# A nanobody against a Planosporangium anti-sigma factor antagonist

The target was an anti-sigma factor antagonist from Planosporangium.

Target sequence: MTMQRIQLFVPEFVPEPLAIDTASDLAGTIRVRVSGEVDLATIDPLVEALAAAVAQRPDLVEVDLADVPFMDSTGVNALVRAHHAAARAGCRLRVVRPHRLVYQVLRTCGLLATLGL

Starting nanobody, numbered straight along the chain: QVQLQESGGGLVQPGGSLRLSCAASGSISNILTMGWYRQAPGKQREQVATISRYGTIYYADSVKGRFTISRDNAKNTVYLQMNSLKPEDTAVYYCNARILVSLFSVEDSWGQGTQVTVSS

Folding the sequences together gives this model.
Amino acid sequence: MTMQRIQLFVPEFVPEPLAIDTASDLAGTIRVRVSGEVDLATIDPLVEALAAAVAQRPDLVEVDLADVPFMDSTGVNALVRAHHAAARAGCRLRVVRPHRLVYQVLRTCGLLATLGL
Amino acid sequence: QVQLQESGGGLVQPGGSLRLSCAASGSISNILTMGWYRQAPGKQREQVATISRYGTIYYADSVKGRFTISRDNAKNTVYLQMNSLKPEDTAVYYCNARILVSLFSVEDSWGQGTQVTVSS
């Protein structure tokens, strides 16, 4: 009888990716609507969507957080970096409709004015 | 690295149409946007139309309603359908790709340019 390796039960956990909906309007605004929790495991789609929006050089990038119930420091850092990238590209970036808890995190970090809140 | 191969320019009468093509090859998975810029003699290069990887489209005001950008994902190719062409559209048209190289750092890749001439 061949001795097999002991396998420990380790449940596979793959967090739901963020849902990203991007649209432009007639006024030259690109809106990036984010749905889901923002943390290190889910951040890549948000970074890519914000970078793509800035790369199109609109007058304004609006980041809609109405369906984001949670954002950690990874998400806050991405927003700050996106703001600076937008400024370098000659466009503005602002956050709209943050959930109450996300708003408080942004306020505590001193970022309300920076992100147009 | 991303390489861009343009085609479809030429000479056309006012009111005519042309279709530009730009095929991307190489490290294409990091392309954020593709599109077209143009430069007339003595003028700065200007954005004409772009499409993002998420399908968001921009048009310059001077071309809205006359030009259409589209993408064939299977061929990694963008097209610019240019209708109702005017002498003012005469320029060298450049394909552009913006590539994500690190967190919020992008680089441009440019085609060699294709001449579009609209004259009677």
């Amino acid at each position: 009888m061949t001795m097999q390796r002991i396998q420990l039960f380790v449940p596979e956990f793959v967090p739901e990716p963020l849902a990203i909906d991007t649209a432009s309007d007639l006024a030259g605004t690109i809106r990036v609507r984010v749905s889901g929790e923002v943390d290190l495991a889910t951040i890549d789609p948000l970074v890519e969507a914000l970078a793509a929006a800035v790369a199109q050089r609109p007058d304004l990038v609006e980041v809609d957080l109405a369906d984001v119930p949670f954002m950690d420091s990874t998400g806050v850092n991405a927003l700050v970096r996106a703001h600076h990238a937008a400024a370098r590209a000659g466009c503005r970036l602002r956050v709209v409709r943050p959930h109450r808890l996300v708003y408080q995190v942004l306020r505590t970090c001193g970022l309300l004015a920076t992100l147009g809140l | 690295q991303v390489q861009l191969q343009e085609s479809g320019g030429g000479l056309v009468q006012p009111g005519g149409s042309l279709r530009l093509s730009c095929a991307a090859s190489g490290s294409i998975s990091n392309i954020l946007t593709m599109g077209w810029y143009r430069q007339a003699p003595g003028k700065q290069r200007e954005q004409v139309a772009t499409i993002s990887r998420y399908g968001t489209i921009y048009y310059a005001d001077s071309v809205k309603g006359r030009f259409t950008i589209s993408r064939d994902n299977a061929k990694n190719t963008v097209y610019l359908q240019m209708n109702s062409l005017k002498p003012e559209d005469t320029a060298v048209y450049y394909c552009n790709a913006r590539i994500l190289v690190s967190l919020f750092s992008v680089e441009d890749s440019w085609g060699q340019g294709t001449q579009v001439t609209v004259s009677s």

Every structure and binding outcome here was computed, and none was measured.

## CDR1 and CDR2

We begin in the binder's CDR1, with leucine 32 to lysine. This variant's predicted affinity was lower than that of its parent, the best design so far, which here was the starting nanobody. Neither settled into a reliable pose, so there were no contacts to explain the difference.

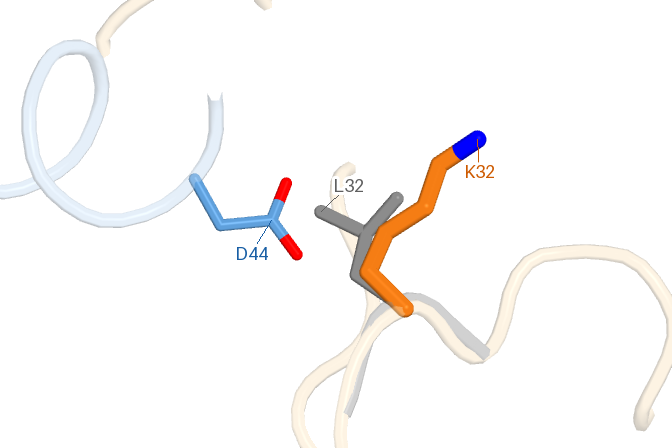
Leucine 32 to lysine near target Asp44, with the old binder laid onto the new pose, the old side chain gray, the new one orange and target residues blue. The close-ups each come from a single predicted structure, whose polar contacts are dashed; the description keeps to bonds found in a majority of the models.

Predicted affinity following threonine 50 to glycine, in CDR2, turned out lower. Glycine removes the side chain and loosens the backbone, but with the binder's placement still uncertain, we could not say whether either mattered.

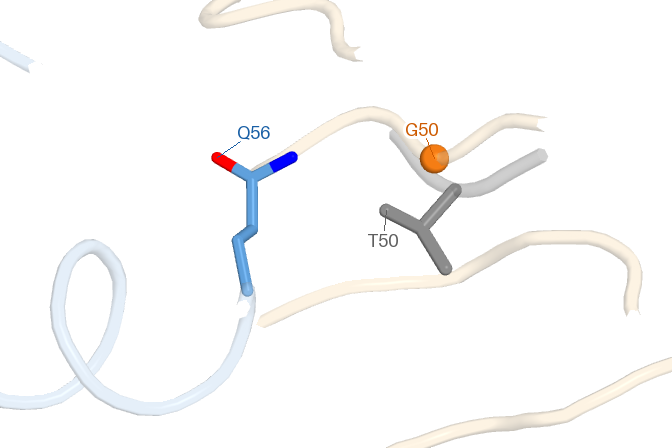
Threonine 50 to glycine, with target Gln56.

With isoleucine 51 to lysine next door, the target was expected to be held more weakly. A branched hydrocarbon had become a long, charged side chain, again without a trustworthy pose to interpret.

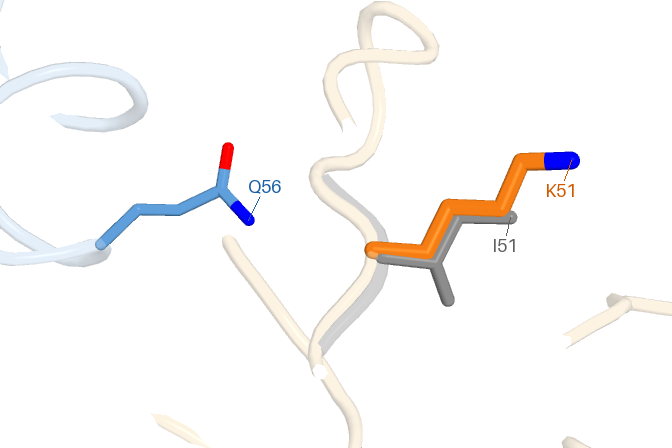
Isoleucine 51 to lysine, with target Gln56.

A variant pairing serine 52 to glutamate with threonine 56 to serine had lower predicted affinity. One CDR2 swap added a charge and the other removed a methyl group. Their effects could not be separated, and the starting nanobody remained the parent.

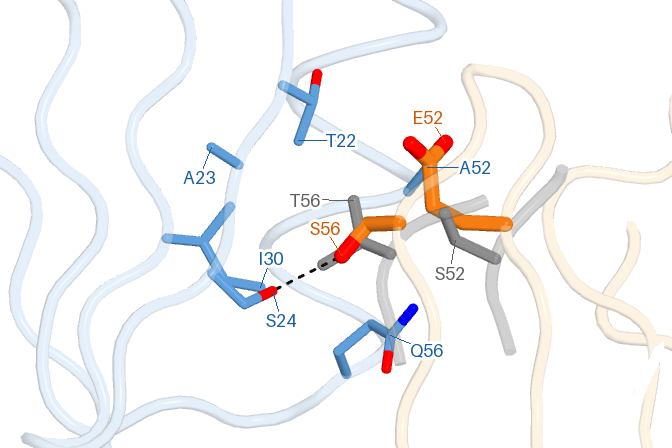
Serine 52 to glutamate and threonine 56 to serine, with target residues including Thr22, Ser24, Ala52 and Gln56.

## The loops around target Ala52, Ala55 and Gln56

At the base of CDR3, computed affinity following arginine 98 to glutamine turned out higher. Now there was a credible pose, with the binder's Gln98 resting against Ala55 on a target helix. A shorter, neutral side chain plausibly suited that small nonpolar residue better than a bulky cation. This became the parent.

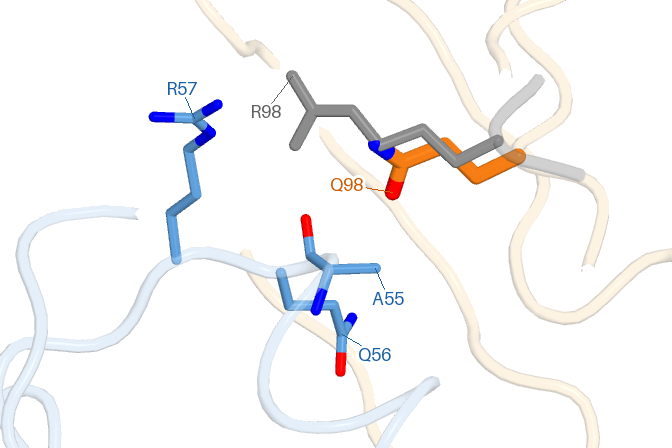
Arginine 98 to glutamine, with target Ala55, Gln56 and Arg57.

With serine 52 to glutamine, the target was predicted to be held far more weakly. The binder's Ser52 had only grazed target Ala52 and Gln56, yet replacing it left no dependable pose. Perhaps there was too little room for a longer side chain. A light contact does not guarantee that a position is free to change.

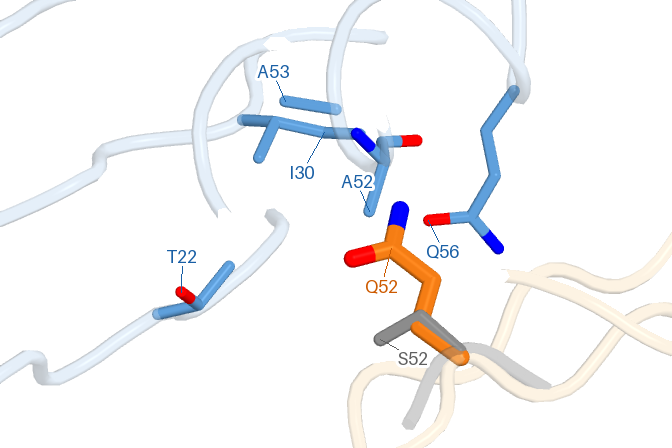
Serine 52 to glutamine, laid onto the parent's pose, with target residues including Ala52 and Gln56.

The next variant combined leucine 32 to valine, tyrosine 54 to serine, tyrosine 58 to phenylalanine and phenylalanine 104 to methionine. Its predicted affinity was far lower, and its placement became uncertain.

Consider what the parent's side chains had been doing. Leu32 lay against target Ala51 and Ala52. Tyr54 hydrogen-bonded to target Glu48 and covered Ala49 and Ala52, while Tyr58 merely brushed target Gln56. Phe104 nestled among target Val47, Leu50, Ala51, Ala78, Arg81, Ala82 and Ala85. Disturbing so much packing was probably costly, though no single swap could be blamed.

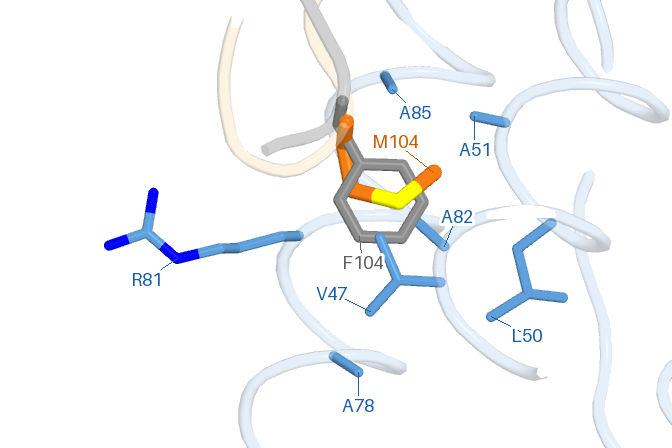
Phenylalanine 104 to methionine, with target residues including Val47, Leu50, Ala78 and Arg81.

Modelled affinity following glutamine 98 to serine turned out higher. The binder's Ser98 only skimmed target Ala55, where glutamine had packed against it, and a backbone hydrogen bond from binder Ile57 to target Ser24 disappeared. The contacts therefore did not explain the gain, although a small residue may simply have fitted more easily. Ser98 was carried forward.

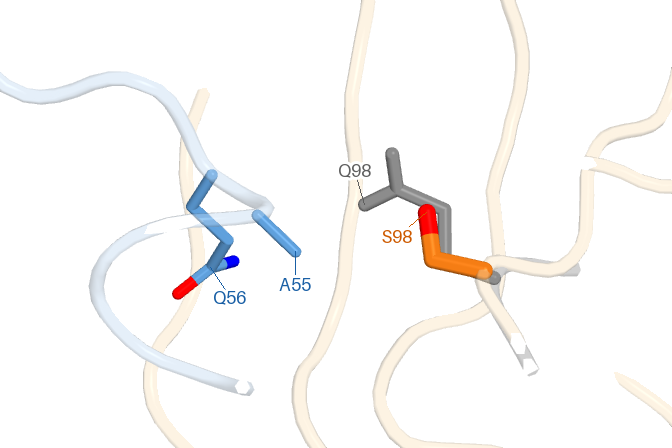
Glutamine 98 to serine, with target Ala55 and Gln56.

With tyrosine 58 to aspartate, the target was expected to be held far more weakly. The binder's tyrosine had made only glancing contact with target Gln56, too little to explain why the pose became unreliable. Losing the ring, adding a negative charge, or both could have been responsible.

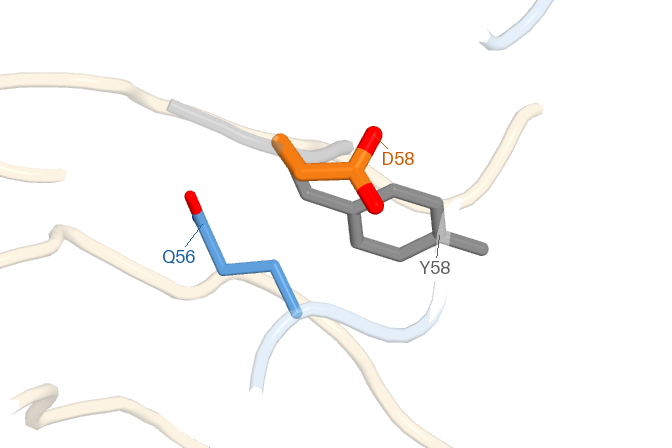
Tyrosine 58 to aspartate, with target Gln56.

## The target's helices and neighboring strand

A variant with threonine 33 to valine and isoleucine 57 to alanine had higher predicted affinity. Valine is shaped much like threonine, with a methyl in place of the hydroxyl. The binder's Thr33 had packed against target Gln56, and Val33 reached Ala52 and Ala55 as well, a sensible match of nonpolar surfaces.

In CDR2, Ile57 had lightly touched target Ser24 and Gln56, whereas Ala57 made a backbone hydrogen bond to Ser24, on a strand. Binder Thr56 left target Ile30, bonded to the backbone of Thr22 and packed against Ala23. Binder Tyr58 met target Gly28, while binder Thr50 lost a backbone bond to target Gln56. The two swaps shared the credit and entered the parent together.

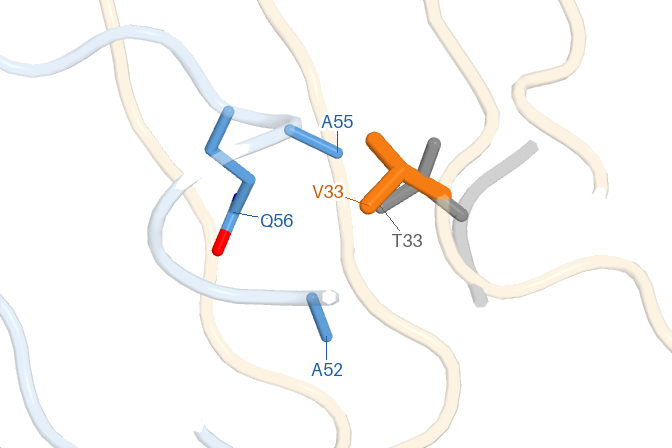
Threonine 33 to valine, with target Ala52, Ala55 and Gln56.

In CDR3, computed affinity following leucine 100 to methionine, serine 102 to glycine, leucine 103 to tyrosine and valine 106 to threonine turned out higher. The binder's Leu103 had packed against target Val47. Tyr103 kept that contact, leaned on target Arg81 and hydrogen-bonded to Asn77, as suits a ring with a polar tip.

Met100 brushed target Val47 in addition to the Glu48 and Ala51 that leucine had grazed. Binder positions 102 and 106 made no lasting contact before or after. Tyr103 was the most visible change, but it was not introduced alone, and all four swaps were kept.

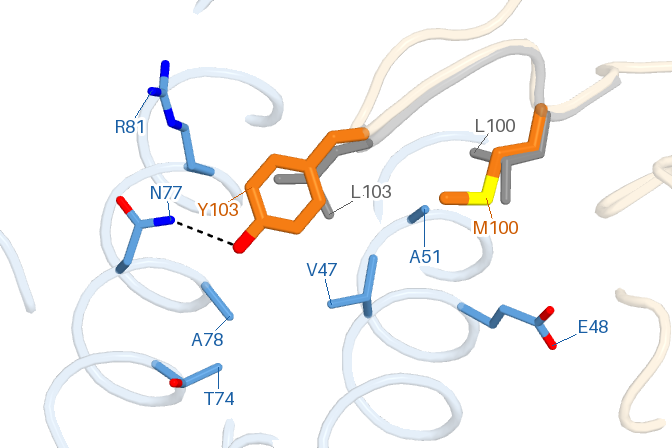
Leucine 103 to tyrosine and leucine 100 to methionine, with target residues including Val47, Glu48, Asn77 and Arg81.

With valine 33 to serine, serine 52 to aspartate, alanine 57 to threonine and serine 98 to asparagine, the target was predicted to be held far more weakly. The binder's Ser33 gave up valine's packing on target Ala52 and Gln56 and scarcely reached Ala55. Asp52 kept serine's light contacts but put a charge beside target Ala52.

Binder Thr57 preserved the backbone bond to target Ser24, though its neighbor Thr56 stopped packing there, and Asn98 pressed closer to target Ala55. Added polarity against the target's alanines was a plausible cause, but the swaps were not tested separately.

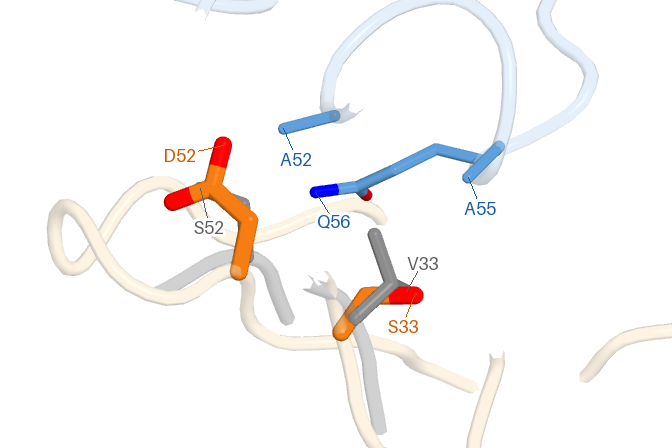
Valine 33 to serine and serine 52 to aspartate, with target Ala52, Ala55 and Gln56.

A variant carrying leucine 32 to alanine, tyrosine 54 to serine, threonine 56 to valine and tyrosine 58 to arginine had lower predicted affinity. The binder's Ala32 kept target Ala52 but no longer reached Ala51, and Ser54 lost all of tyrosine's hold around target Glu48. Val56, lacking a hydroxyl, dropped the hydrogen bond to target Thr22. Arg58 still packed on target Ile30 and Pro58, and bonded to the backbone of Gly28 and Gln56.

Elsewhere, binder Asp108 gained a salt bridge with target Arg57, while the bonds to target Ser24 and Asn77 vanished. The new polar contacts apparently could not make up for the combined losses.

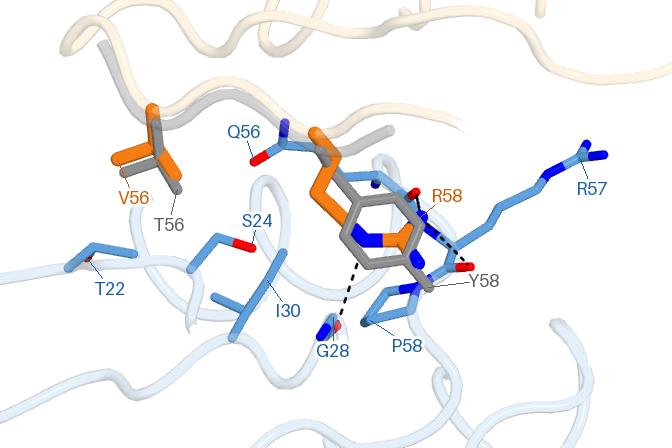
Tyrosine 58 to arginine and threonine 56 to valine, with target residues including Thr22, Gly28, Ile30, Gln56 and Pro58.

## Around target Val47, Glu48 and Arg81

Predicted affinity following tyrosine 103 to proline turned out essentially unchanged. The binder lost the ring's packing on target Val47 and Arg81 and its bond to Asn77, but gained a backbone hydrogen bond to Arg81. Proline's rigidity may also have compensated. The parent kept Tyr103, although that side chain evidently was not essential.

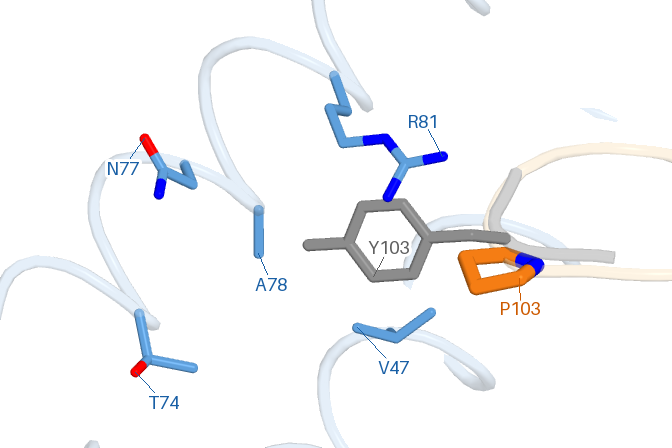
Tyrosine 103 to proline, with target residues including Val47, Asn77 and Arg81.

With valine 33 to alanine, alanine 57 to isoleucine, methionine 100 to arginine and phenylalanine 104 to tyrosine, the target was expected to be held about as tightly. The binder's Ala33 packed only on target Ala55, and Ile57 retained the backbone bond to target Ser24. Arg100 replaced methionine's faint contacts with a salt bridge to target Glu48.

Tyr104 hydrogen-bonded to target Asn77 in place of Tyr103, but lost phenylalanine's contacts with target Leu50, Ala51, Ala82 and Ala85. Gains and losses may have cancelled, and the parent stayed.

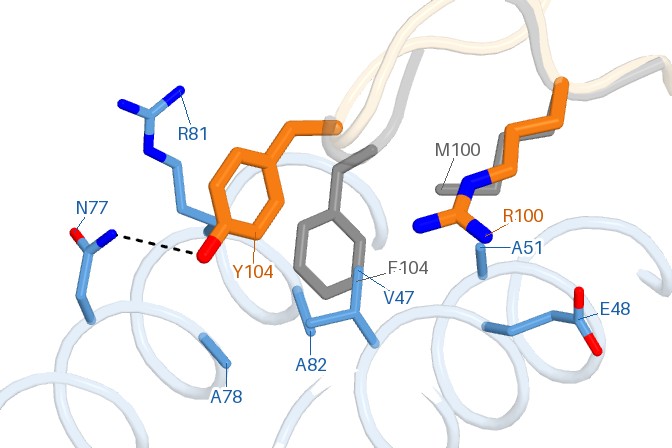
Phenylalanine 104 to tyrosine and methionine 100 to arginine, with target residues including Val47, Glu48, Asn77 and Arg81.

Back in CDR2, a variant with isoleucine 51 to arginine and arginine 53 to lysine had similar predicted affinity. Binder position 51 grazed target Gln56 either way. Lys53 formed a salt bridge with target Glu48, which arginine had hardly reached, and binder Met100 moved against that glutamate too. Exposed salt bridges often add little because water competes for both charges, which may have applied here. Neither swap was kept.

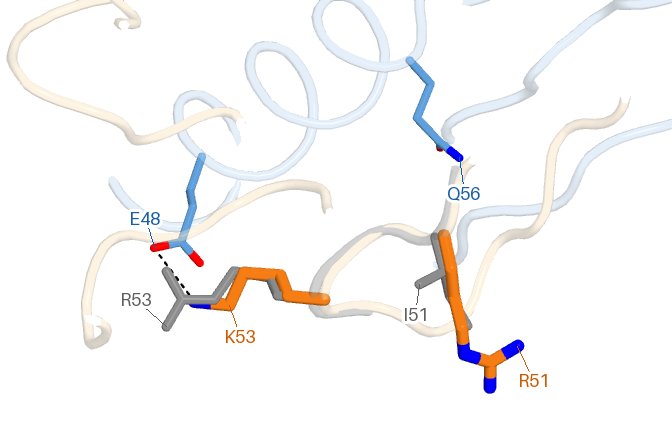
Arginine 53 to lysine and isoleucine 51 to arginine, with target Glu48 and Gln56.

Modelled affinity following phenylalanine 104 to tryptophan turned out lower. The larger ring occupied much the same site but no longer touched target Ala85. Binder Tyr103 also lost its hold on target Asn77 and Arg81, and binder Tyr54 stopped packing on target Glu48. Tryptophan seemed too bulky to sit there without disturbing its neighbors.

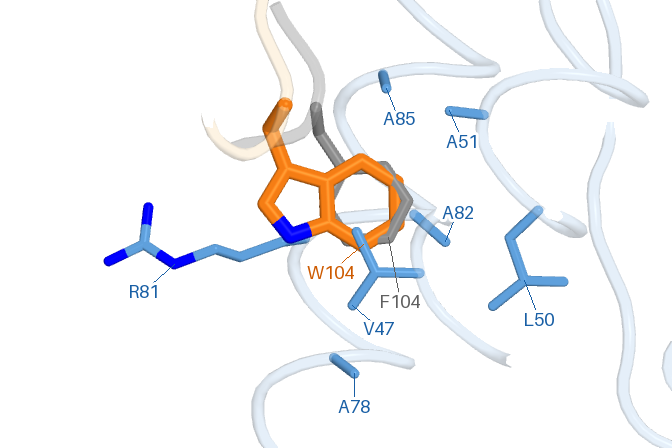
Phenylalanine 104 to tryptophan, with target residues including Val47, Leu50, Arg81 and Ala85.

With leucine 32 to asparagine, tyrosine 58 to lysine, serine 98 to asparagine and tyrosine 103 to arginine, the target was predicted to be held far more weakly. No reliable pose remained. In the parent, Leu32 had covered target Ala51 and Ala52, Tyr58 had lain on target Gly28, Ile30 and Pro58, and Ser98 had skimmed target Ala55. Arg103 also put a positive charge where tyrosine had met target Arg81. Lost packing and repulsion were both possible, with no way to apportion them.

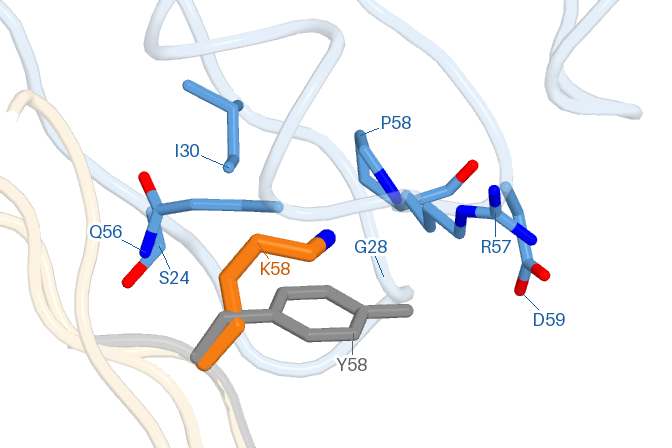
Tyrosine 58 to lysine, laid onto the parent's pose, with target residues including Gly28, Ile30 and Pro58.

## The whole interface

The best design overall was the parent carrying Val33, Ala57, Ser98, Met100, Gly102, Tyr103 and Thr106. Its predicted binding was far better than the starting nanobody's, and its interface was modelled with confidence.

Final sequence: QVQLQESGGGLVQPGGSLRLSCAASGSISNILVMGWYRQAPGKQREQVATISRYGTAYYADSVKGRFTISRDNAKNTVYLQMNSLKPEDTAVYYCNASIMVGYFSTEDSWGQGTQVTVSS

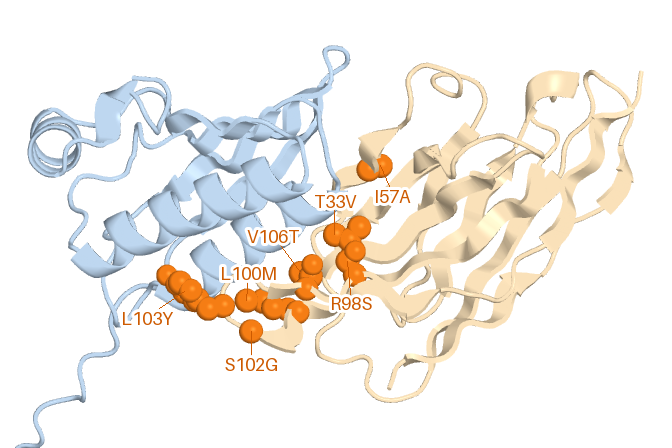
The final complex, with the target pale blue, the binder pale orange and side chains that differ from the start shown as orange spheres.

So what did this target want? The predictions favored nonpolar side chains against its alanine-rich helices. The binder's Phe104 filled the site running from target Val47 and Leu50 to Ala82 and Ala85, while Leu32 and Val33 covered target Ala51, Ala52 and Ala55. The binder's Tyr54 and Tyr103 combined packing with hydrogen bonds to target Glu48 and Asn77, though proline served about as well at 103.

Along the target's strand and loops, the favored design used the hydroxyl of Thr56 to reach target Thr22, the backbone of Ala57 to reach target Ser24, and the ring of Tyr58 to cover target Gly28, Ile30 and Pro58. Binder Thr50 and framework Gln47 added hydrogen bonds to target Gln56, and framework Lys64 added one to the backbone of target Leu26.

The predictions also favored small, neutral serines at binder positions 52 and 98. Taken one swap at a time, they argued against glutamine at 52, aspartate at 58, arginine at 98 and tryptophan at 104. Variants that shrank or polarized several packing residues together fared poorly, and those that added a salt bridge to target Glu48 brought no clear predicted gain.